The target is the bacterial DNA-binding protein HU.

Target sequence: MTKKEFVELYAKNGGFTKKEAERAVNLFLASVEDTLVKGDDITFVGWGKWEVKERAAREVRNPQTNKKMRIEAKKAVKFKVGKTLADKIK

Starting minibinder: SEELFKRARKTYLEILNLGEKLYKKGKTKYAMIAGDAFIEFFEAAIAAKKSKDKEKILKNVLKILEEKKRELEKELAS

Predicted structure:
Amino acid sequence: MTKKEFVELYAKNGGFTKKEAERAVNLFLASVEDTLVKGDDITFVGWGKWEVKERAAREVRNPQTNKKMRIEAKKAVKFKVGKTLADKIK
Amino acid sequence: SEELFKRARKTYLEILNLGEKLYKKGKTKYAMIAGDAFIEFFEAAIAAKKSKDKEKILKNVLKILEEKKRELEKELAS
Repeated sequence: MTKKEFVELYAKNGGFTKKEAERAVNLFLASVEDTLVKGDDITFVGWGKWEVKERAAREVRNPQTNKKMRIEAKKAVKFKVGKTLADKIK
Repeated sequence: SEELFKRARKTYLEILNLGEKLYKKGKTKYAMIAGDAFIEFFEAAIAAKKSKDKEKILKNVLKILEEKKRELEKELAS
């Protein structure tokens, strides 16, 4: 399912115009993105959780070349499905 | 009841407007309250179509949405 198809589904089920549904979906996605970029977790109880994991920049030695190399700081995001939503899927 | 559904939809659209304003102000925590309302309204709309307890479902989500709306209004005013 694409974003466009989801917007249409949201409009149909919510009784919104396509434009209203698009605004709703865009705000939701933008809010999720900005929260995660800041490194904050997001929990929608019973539905799901995004967790932000960070790894610090570090230097390691490549055992094959014997050269020091820099591993840059990195953020990664993990999503866990909530119990209530997982139970509906079964 | 179509009237309860229209009220819930209207309340959600007000939350959407408030959430957009708070997002533009960088108040991401309160924009996420609008994100929770997004999920709540969508789930209630689907459930109400499938249930003979449609009015109960819509009354419950309307209460939740009105509470979230007041929280966003309070933050926008501060």

All structures and outcomes here are computed predictions, and none has been checked by experiment.

## Trial 1: Asn17 and Ala34

The binder mutations p.Asn17Gln and p.Ala34Tyr are strongly disfavored by the calculation relative to the starting design, which remains the baseline. Asn17, on helix 1, hydrogen-bonds to target Arg23, while Ala34, on helix 2, grazes target Leu27. Tyrosine may be too bulky there, but the variant cannot be placed reliably on HU.

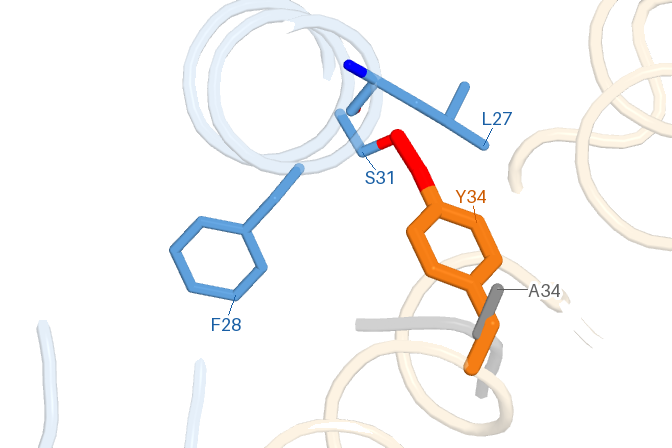
Close-up of p.Ala34Tyr, with the old side chain gray, the new one orange, and target Leu27, Phe28 and Ser31 blue. These views use one predicted model apiece and draw its polar contacts as dashes; the description keeps to bonds found in a majority of the models.

## Trial 2: Tyr12 and Ala31

With p.Tyr12Ala and p.Ala31Leu, predicted affinity falls sharply. Binder Tyr12 rests against target Phe16 and Ala24, and binder Ala31 just reaches target Ser31. The variant's binding mode is uncertain; losing the ring could leave a gap, and leucine could crowd its neighbors.

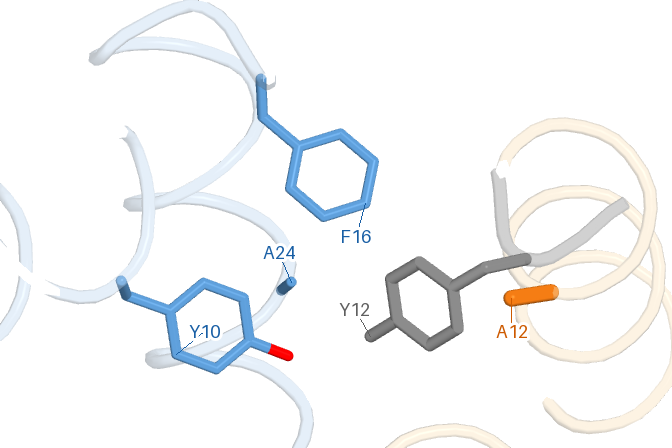
p.Tyr12Ala beside target Tyr10, Phe16 and Ala24.

## Trial 3: Leu13 and Glu43

The pair p.Leu13Phe and p.Glu43Asp is predicted to be highly deleterious. In the baseline, Leu13 meets target Phe16 and Glu20, while Glu43 skims target Trp47. No dependable complex emerges to show whether the larger hydrophobe or the shorter acid is responsible.

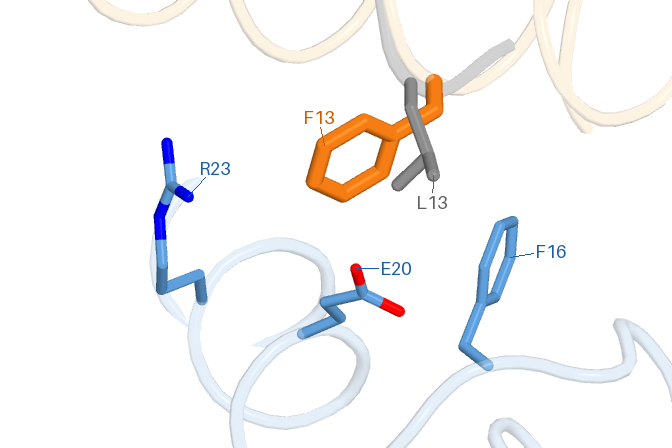
p.Leu13Phe with target Phe16, Glu20 and Arg23.

## Trial 4: Arg9 and Asp36

Combining p.Arg9Tyr and p.Asp36Gly is expected to reduce affinity greatly. Binder Arg9 hydrogen-bonds to the backbone of Gly15 in a target loop, and binder Asp36 lies against target Phe44. The new contacts are unresolved, but tyrosine may miss that bond, and glycine may loosen helix 2.

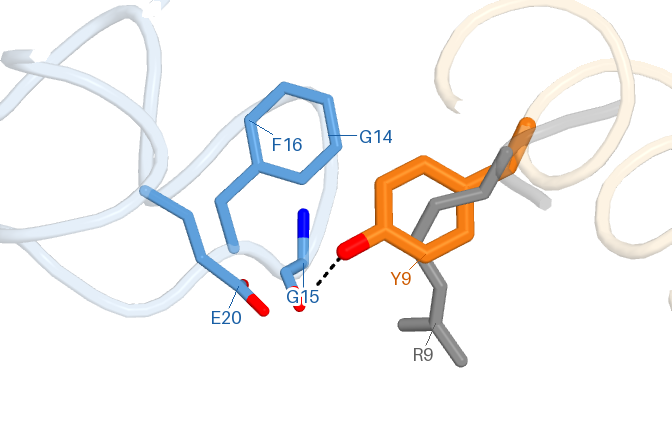
p.Arg9Tyr near target Gly14, Gly15 and Phe16.

## Trial 5: Asp36 and Phe42

The calculation strongly disfavors p.Asp36Tyr with p.Phe42Asn. Binder Phe42 covers target Leu9, Tyr10 and Asn13, a surface that a small polar asparagine would probably leave partly bare. Without a trustworthy model, the effect of tyrosine beside target Phe44 is unknown.

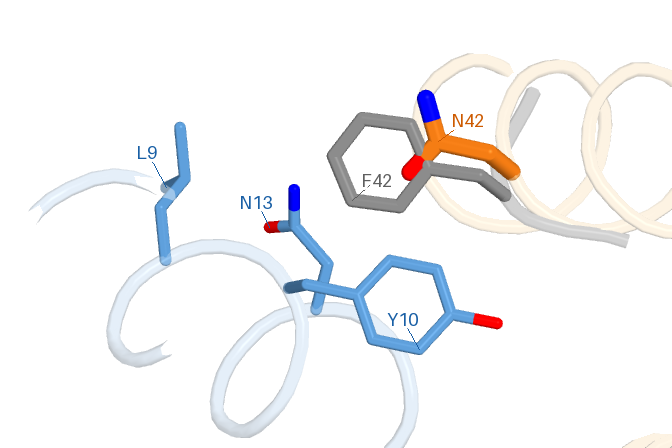
p.Phe42Asn with target Leu9, Tyr10 and Asn13.

## Trial 6: Gly35 and Ile39

After p.Gly35Met and p.Ile39Leu, predicted affinity falls steeply. Binder Gly35 lightly touches target Phe28 and Phe44, and binder Ile39 nestles against both rings and target Trp47. This aromatic patch may lack room for methionine or prefer isoleucine's branching, though the variant's placement is too uncertain to tell.

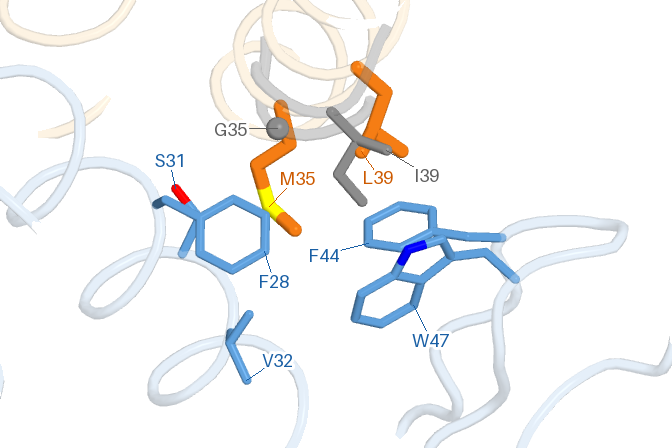
p.Gly35Met and p.Ile39Leu among target Phe28, Phe44 and Trp47.

## Trial 7: Leu16 and Gly19

Together, p.Leu16Asn and p.Gly19Leu are predicted to be very deleterious. Binder Leu16 lies along target Arg23, Ala24 and Leu27, the last of which binder Gly19 brushes. No convincing complex results, possibly because a nonpolar contact turns polar while bulk enters a tight space.

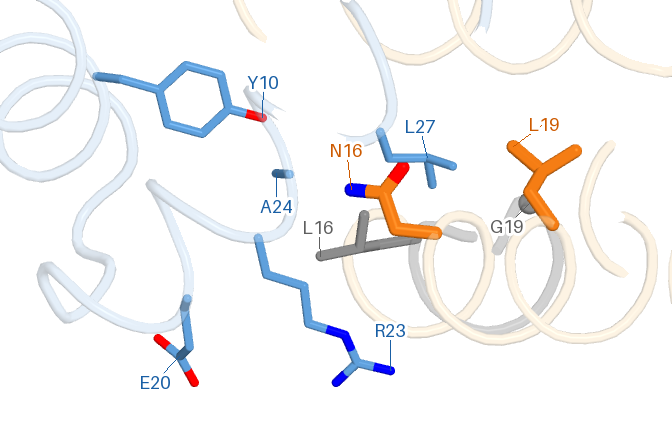
p.Leu16Asn and p.Gly19Leu beside target Arg23, Ala24 and Leu27.

## Trial 8: Tyr12 and Met32

Introducing p.Tyr12Phe and p.Met32Leu is expected to enhance affinity greatly, and both enter the baseline. Binder Phe12 keeps the contacts with target Phe16 and Ala24, so the hydroxyl seems dispensable. Binder Leu32 retains target Ser31 and Ile42 and trades Phe44 for Val32 and Thr35, while binder Thr28 gains target Ser31. Branched leucine may fit this target helix more snugly, but neither mutation is tested alone.

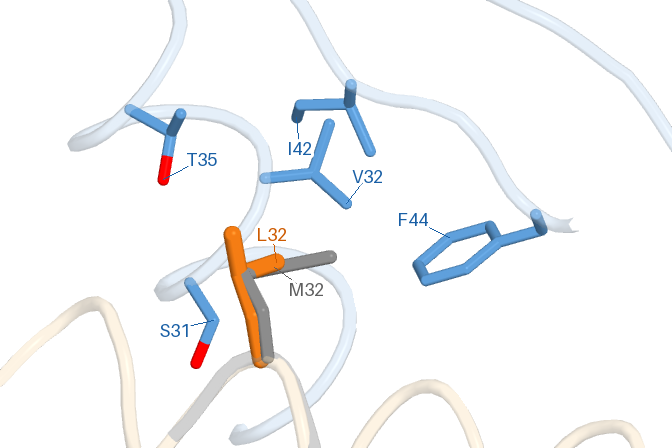
p.Met32Leu with target Ser31, Val32, Thr35, Ile42 and Phe44.

## Trial 9: Phe12 and Phe38

The mutations p.Phe12Met and p.Phe38Val are heavily disfavored against the new baseline. Binder Phe38 sits among target Phe6, Tyr10, Ala24, Val25 and Phe28, and binder Phe12 adjoins target Phe16. Removing both rings probably underfills this largely hydrophobic surface, although the variant's contacts are undetermined.

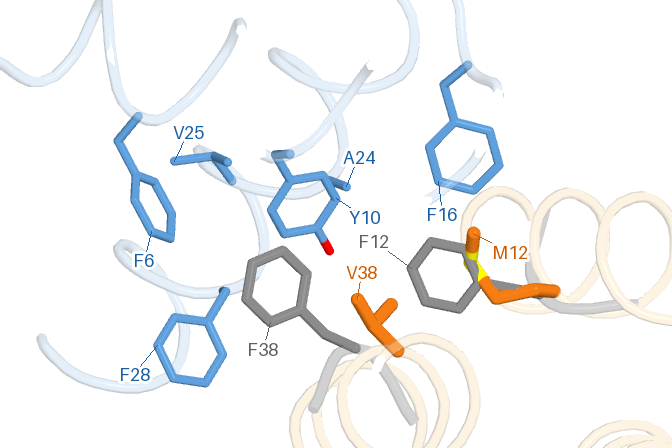
p.Phe38Val and p.Phe12Met near target Phe6, Tyr10, Phe16 and Phe28.

## Trial 10: Phe42 and Ile46

With p.Phe42Tyr and p.Ile46Val, predicted affinity rises, and both are carried forward. Binder Tyr42 stays against target Tyr10 and Asn13 and adds a hydrogen bond to the latter. Binder Val46 also touches that asparagine, whereas Ile46 has no consistent contact in the preceding baseline. Either change could account for the gain.

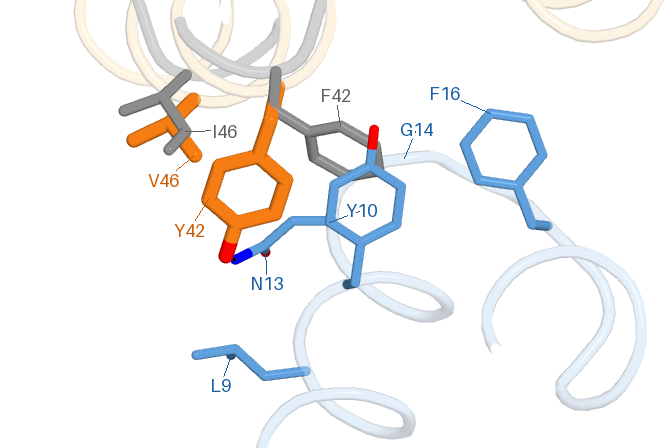
p.Phe42Tyr and p.Ile46Val with target Leu9, Tyr10 and Asn13.

## Trial 11: Glu20 and Lys49

Pairing p.Glu20Lys with p.Lys49Gln is predicted to be severely deleterious. Binder Glu20 forms a salt bridge with target Arg23, and binder Lys49 hydrogen-bonds to target Asn13. Reversing the charge at position 20 plausibly repels the arginine, but there is no reliable structure to support this.

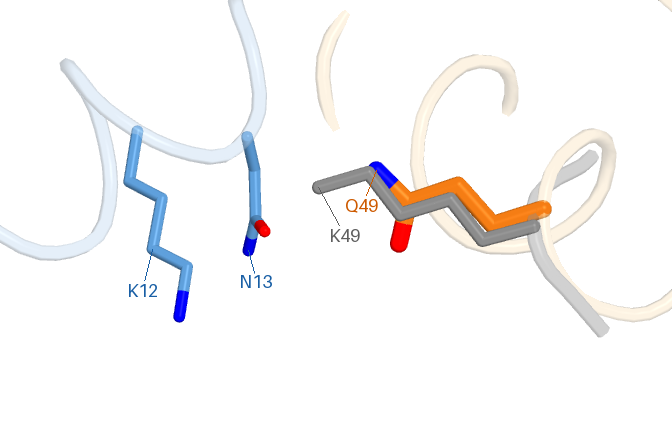
p.Lys49Gln beside target Lys12 and Asn13.

## Trial 12: Phe12 and Asp36

For p.Phe12Leu with p.Asp36Tyr, predicted affinity falls far below the baseline. Binder Tyr36 reaches target Trp47 as well as Phe44, but binder Leu12 keeps only target Phe16, losing Ala24. Elsewhere, binder Phe38 loses target Phe6 and Phe28, and binder Phe5 loses target Gly15. The added aromatic contact apparently cannot offset looser packing in the core.

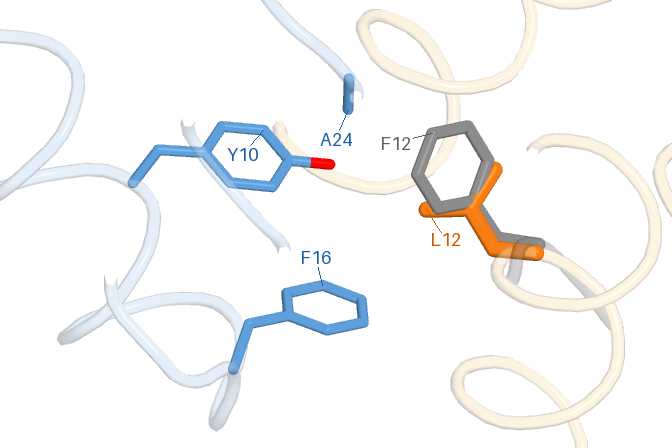
p.Phe12Leu with target Tyr10, Phe16 and Ala24.

## Trial 13: Asn17 and Phe41

The combination of p.Asn17Asp and p.Phe41Tyr is predicted to be roughly neutral and is not retained. Binder Asp17 turns the hydrogen bond with target Arg23 into a salt bridge, and binder Tyr41 adds a hydrogen bond to the backbone of target Gly14. However, binder Phe5 loses target Gly14 and Gly15, which may cancel those gains.

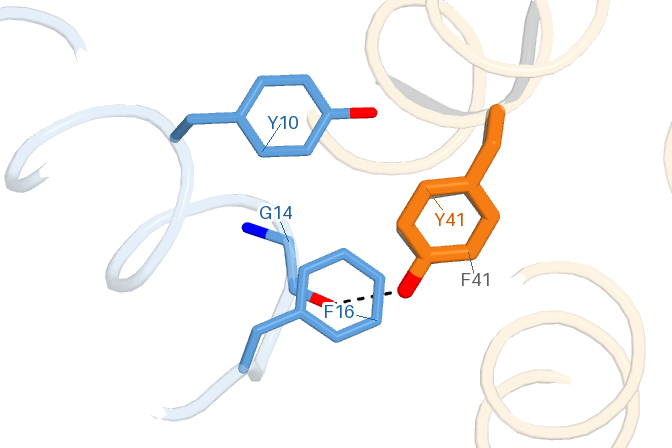
p.Phe41Tyr near target Tyr10, Gly14 and Phe16.

## Trial 14: Phe38 and Tyr42

Making p.Phe38Tyr and p.Tyr42Glu is expected to reduce affinity substantially. Binder Tyr38 touches only target Tyr10 and Phe16, perhaps because its hydroxyl suits the nonpolar pocket poorly. Binder Glu42 holds none of the former ring's contacts. Binder Phe5 also leaves target Gly14 and Gly15, and binder Phe12 leaves target Ala24.

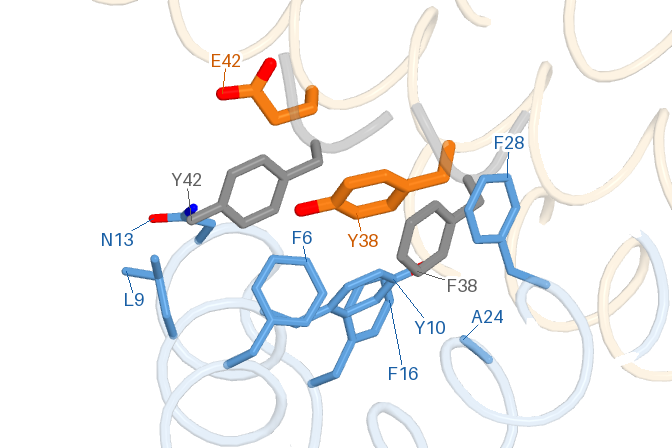
p.Phe38Tyr and p.Tyr42Glu among target Phe6, Tyr10, Asn13, Phe16 and Phe28.

## Trial 15: Leu13 and Tyr23

The variant carrying p.Leu13Met and p.Tyr23Ser is strongly disfavored by the calculation. Binder Met13 preserves leucine's contacts. Binder Ser23 still hydrogen-bonds to target Asp34 but no longer covers target Leu27 and Ala30. Binder Leu32 loses target Ser31, Val32 and Thr35, and new contacts from binder Thr28 and Tyr30 do not appear to compensate. This suggests that the ring at position 23 matters beyond its hydrogen bond.

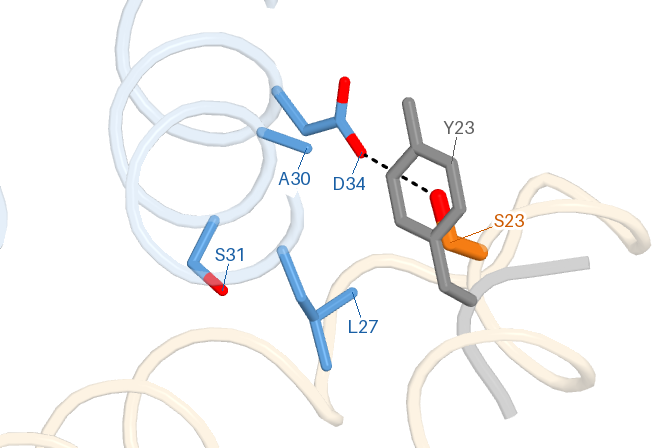
p.Tyr23Ser with target Leu27, Ala30 and Asp34.

## Trial 16: Leu32 and Lys49

With p.Leu32Phe and p.Lys49Ile, predicted affinity drops sharply. Phenylalanine may overfill leucine's site by target Val32, Thr35 and Ile42, and an isoleucine side chain cannot replace lysine's hydrogen bond to target Asn13. How the variant would sit on HU is unclear.

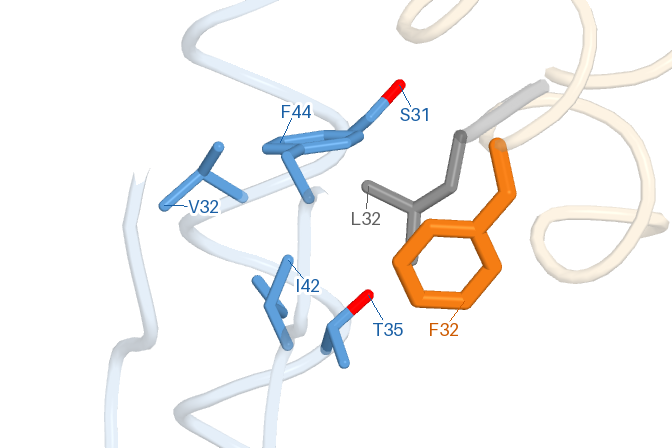
p.Leu32Phe beside target Ser31, Val32, Thr35 and Ile42.

## Trial 17: Tyr42 and Glu43

The mutations p.Tyr42Phe and p.Glu43Tyr are predicted to be deleterious. Binder Phe42 picks up target Leu9 but gives up the hydrogen bond to target Asn13. Binder Tyr43 rests on and hydrogen-bonds to target Trp47, which glutamate scarcely reaches. The result fits a useful hydroxyl at position 42, though Tyr43 may carry its own cost.

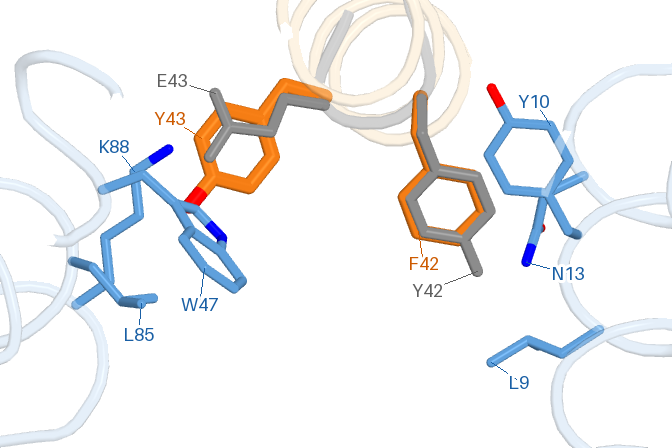
p.Tyr42Phe and p.Glu43Tyr with target Leu9, Tyr10, Asn13 and Trp47.

## Trial 18: Leu32 and Phe38

Together, p.Leu32His and p.Phe38Ala are expected to reduce affinity greatly. Histidine brings polarity to the site by target Val32 and Ile42, while alanine probably leaves the pocket at target Phe6 and Phe28 empty. The modelled arrangement is too doubtful to confirm either explanation.

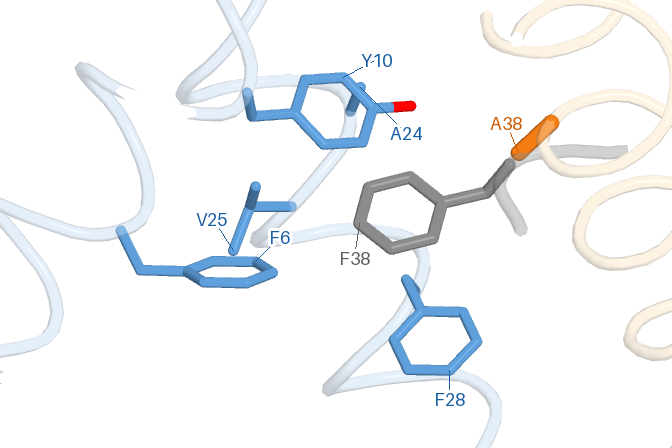
p.Phe38Ala among target Phe6, Tyr10, Ala24, Val25 and Phe28.

## Trial 19: Tyr42 and Ala45

The pair p.Tyr42Glu and p.Ala45Glu is heavily disfavored by the calculation. Binder Tyr42 engages target Tyr10 and Asn13, and binder Ala45 sits at the edge of that asparagine. The variant has no well-defined placement; losing the ring and putting like charges a helical turn apart may both contribute.

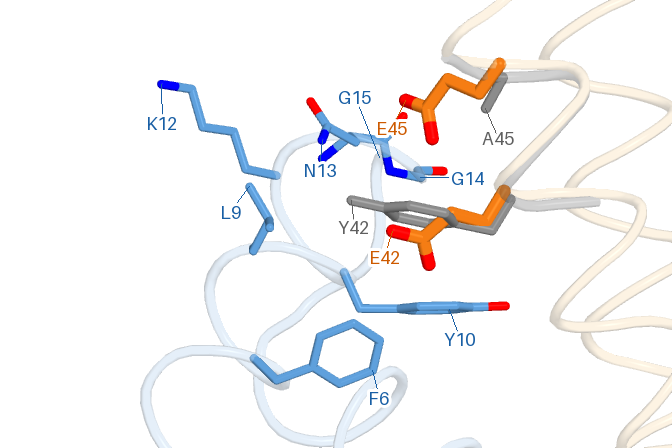
p.Tyr42Glu and p.Ala45Glu laid onto the baseline's pose, near target Tyr10, Lys12 and Asn13.

## The final design

The best design comes from trial 10 and carries p.Tyr12Phe, p.Met32Leu, p.Phe42Tyr and p.Ile46Val. Its predicted affinity is far above that of the start, and its interface is modelled with confidence.

Final sequence: SEELFKRARKTFLEILNLGEKLYKKGKTKYALIAGDAFIEFYEAAVAAKKSKDKEKILKNVLKILEEKKRELEKELAS

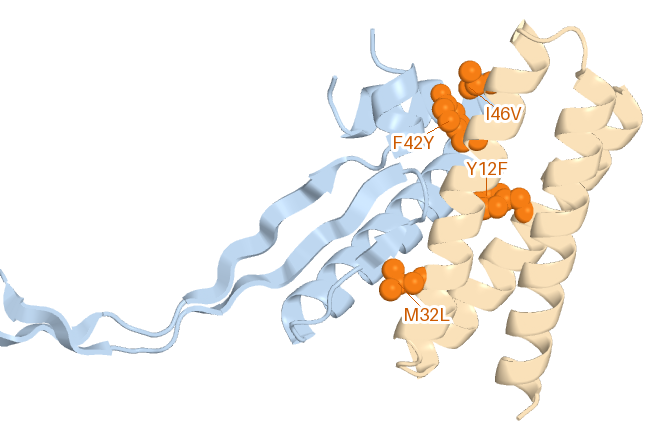
The whole final complex, with HU pale blue, the binder pale orange, and side chains that differ from the start as orange spheres.

## What HU wants from a binder

The predictions favor a closely fitted hydrophobic face across both binder helices, though paired mutations make each position's preference an inference. Phe38 fills the pocket around target Phe6, Tyr10 and Phe28, and Ile39 meets target Phe28, Phe44 and Trp47. Binder Phe12, Leu13 and Leu16 cover target Phe16, Ala24 and Leu27. Farther along, the favored residues are tyrosine at 23, spanning target Leu27 to Asp34, and leucine at 32, beside target Val32 and Ile42.

Around this core, the favored design supplies polar partners: Arg9 for the backbone of target Gly15, Asn17 and acidic Glu20 for target Arg23, and Tyr42 and Lys49 for target Asn13, with binder Val46 packed alongside.

The calculation disfavors variants that remove the rings at binder positions 12, 23, 38 or 42, add polarity at 16, 32 or 38, reverse the charge at 20, or put bulky residues in place of glycine or alanine at 19, 31, 34 and 35. Extra peripheral contacts bring no predicted benefit in the variants where core packing is lost.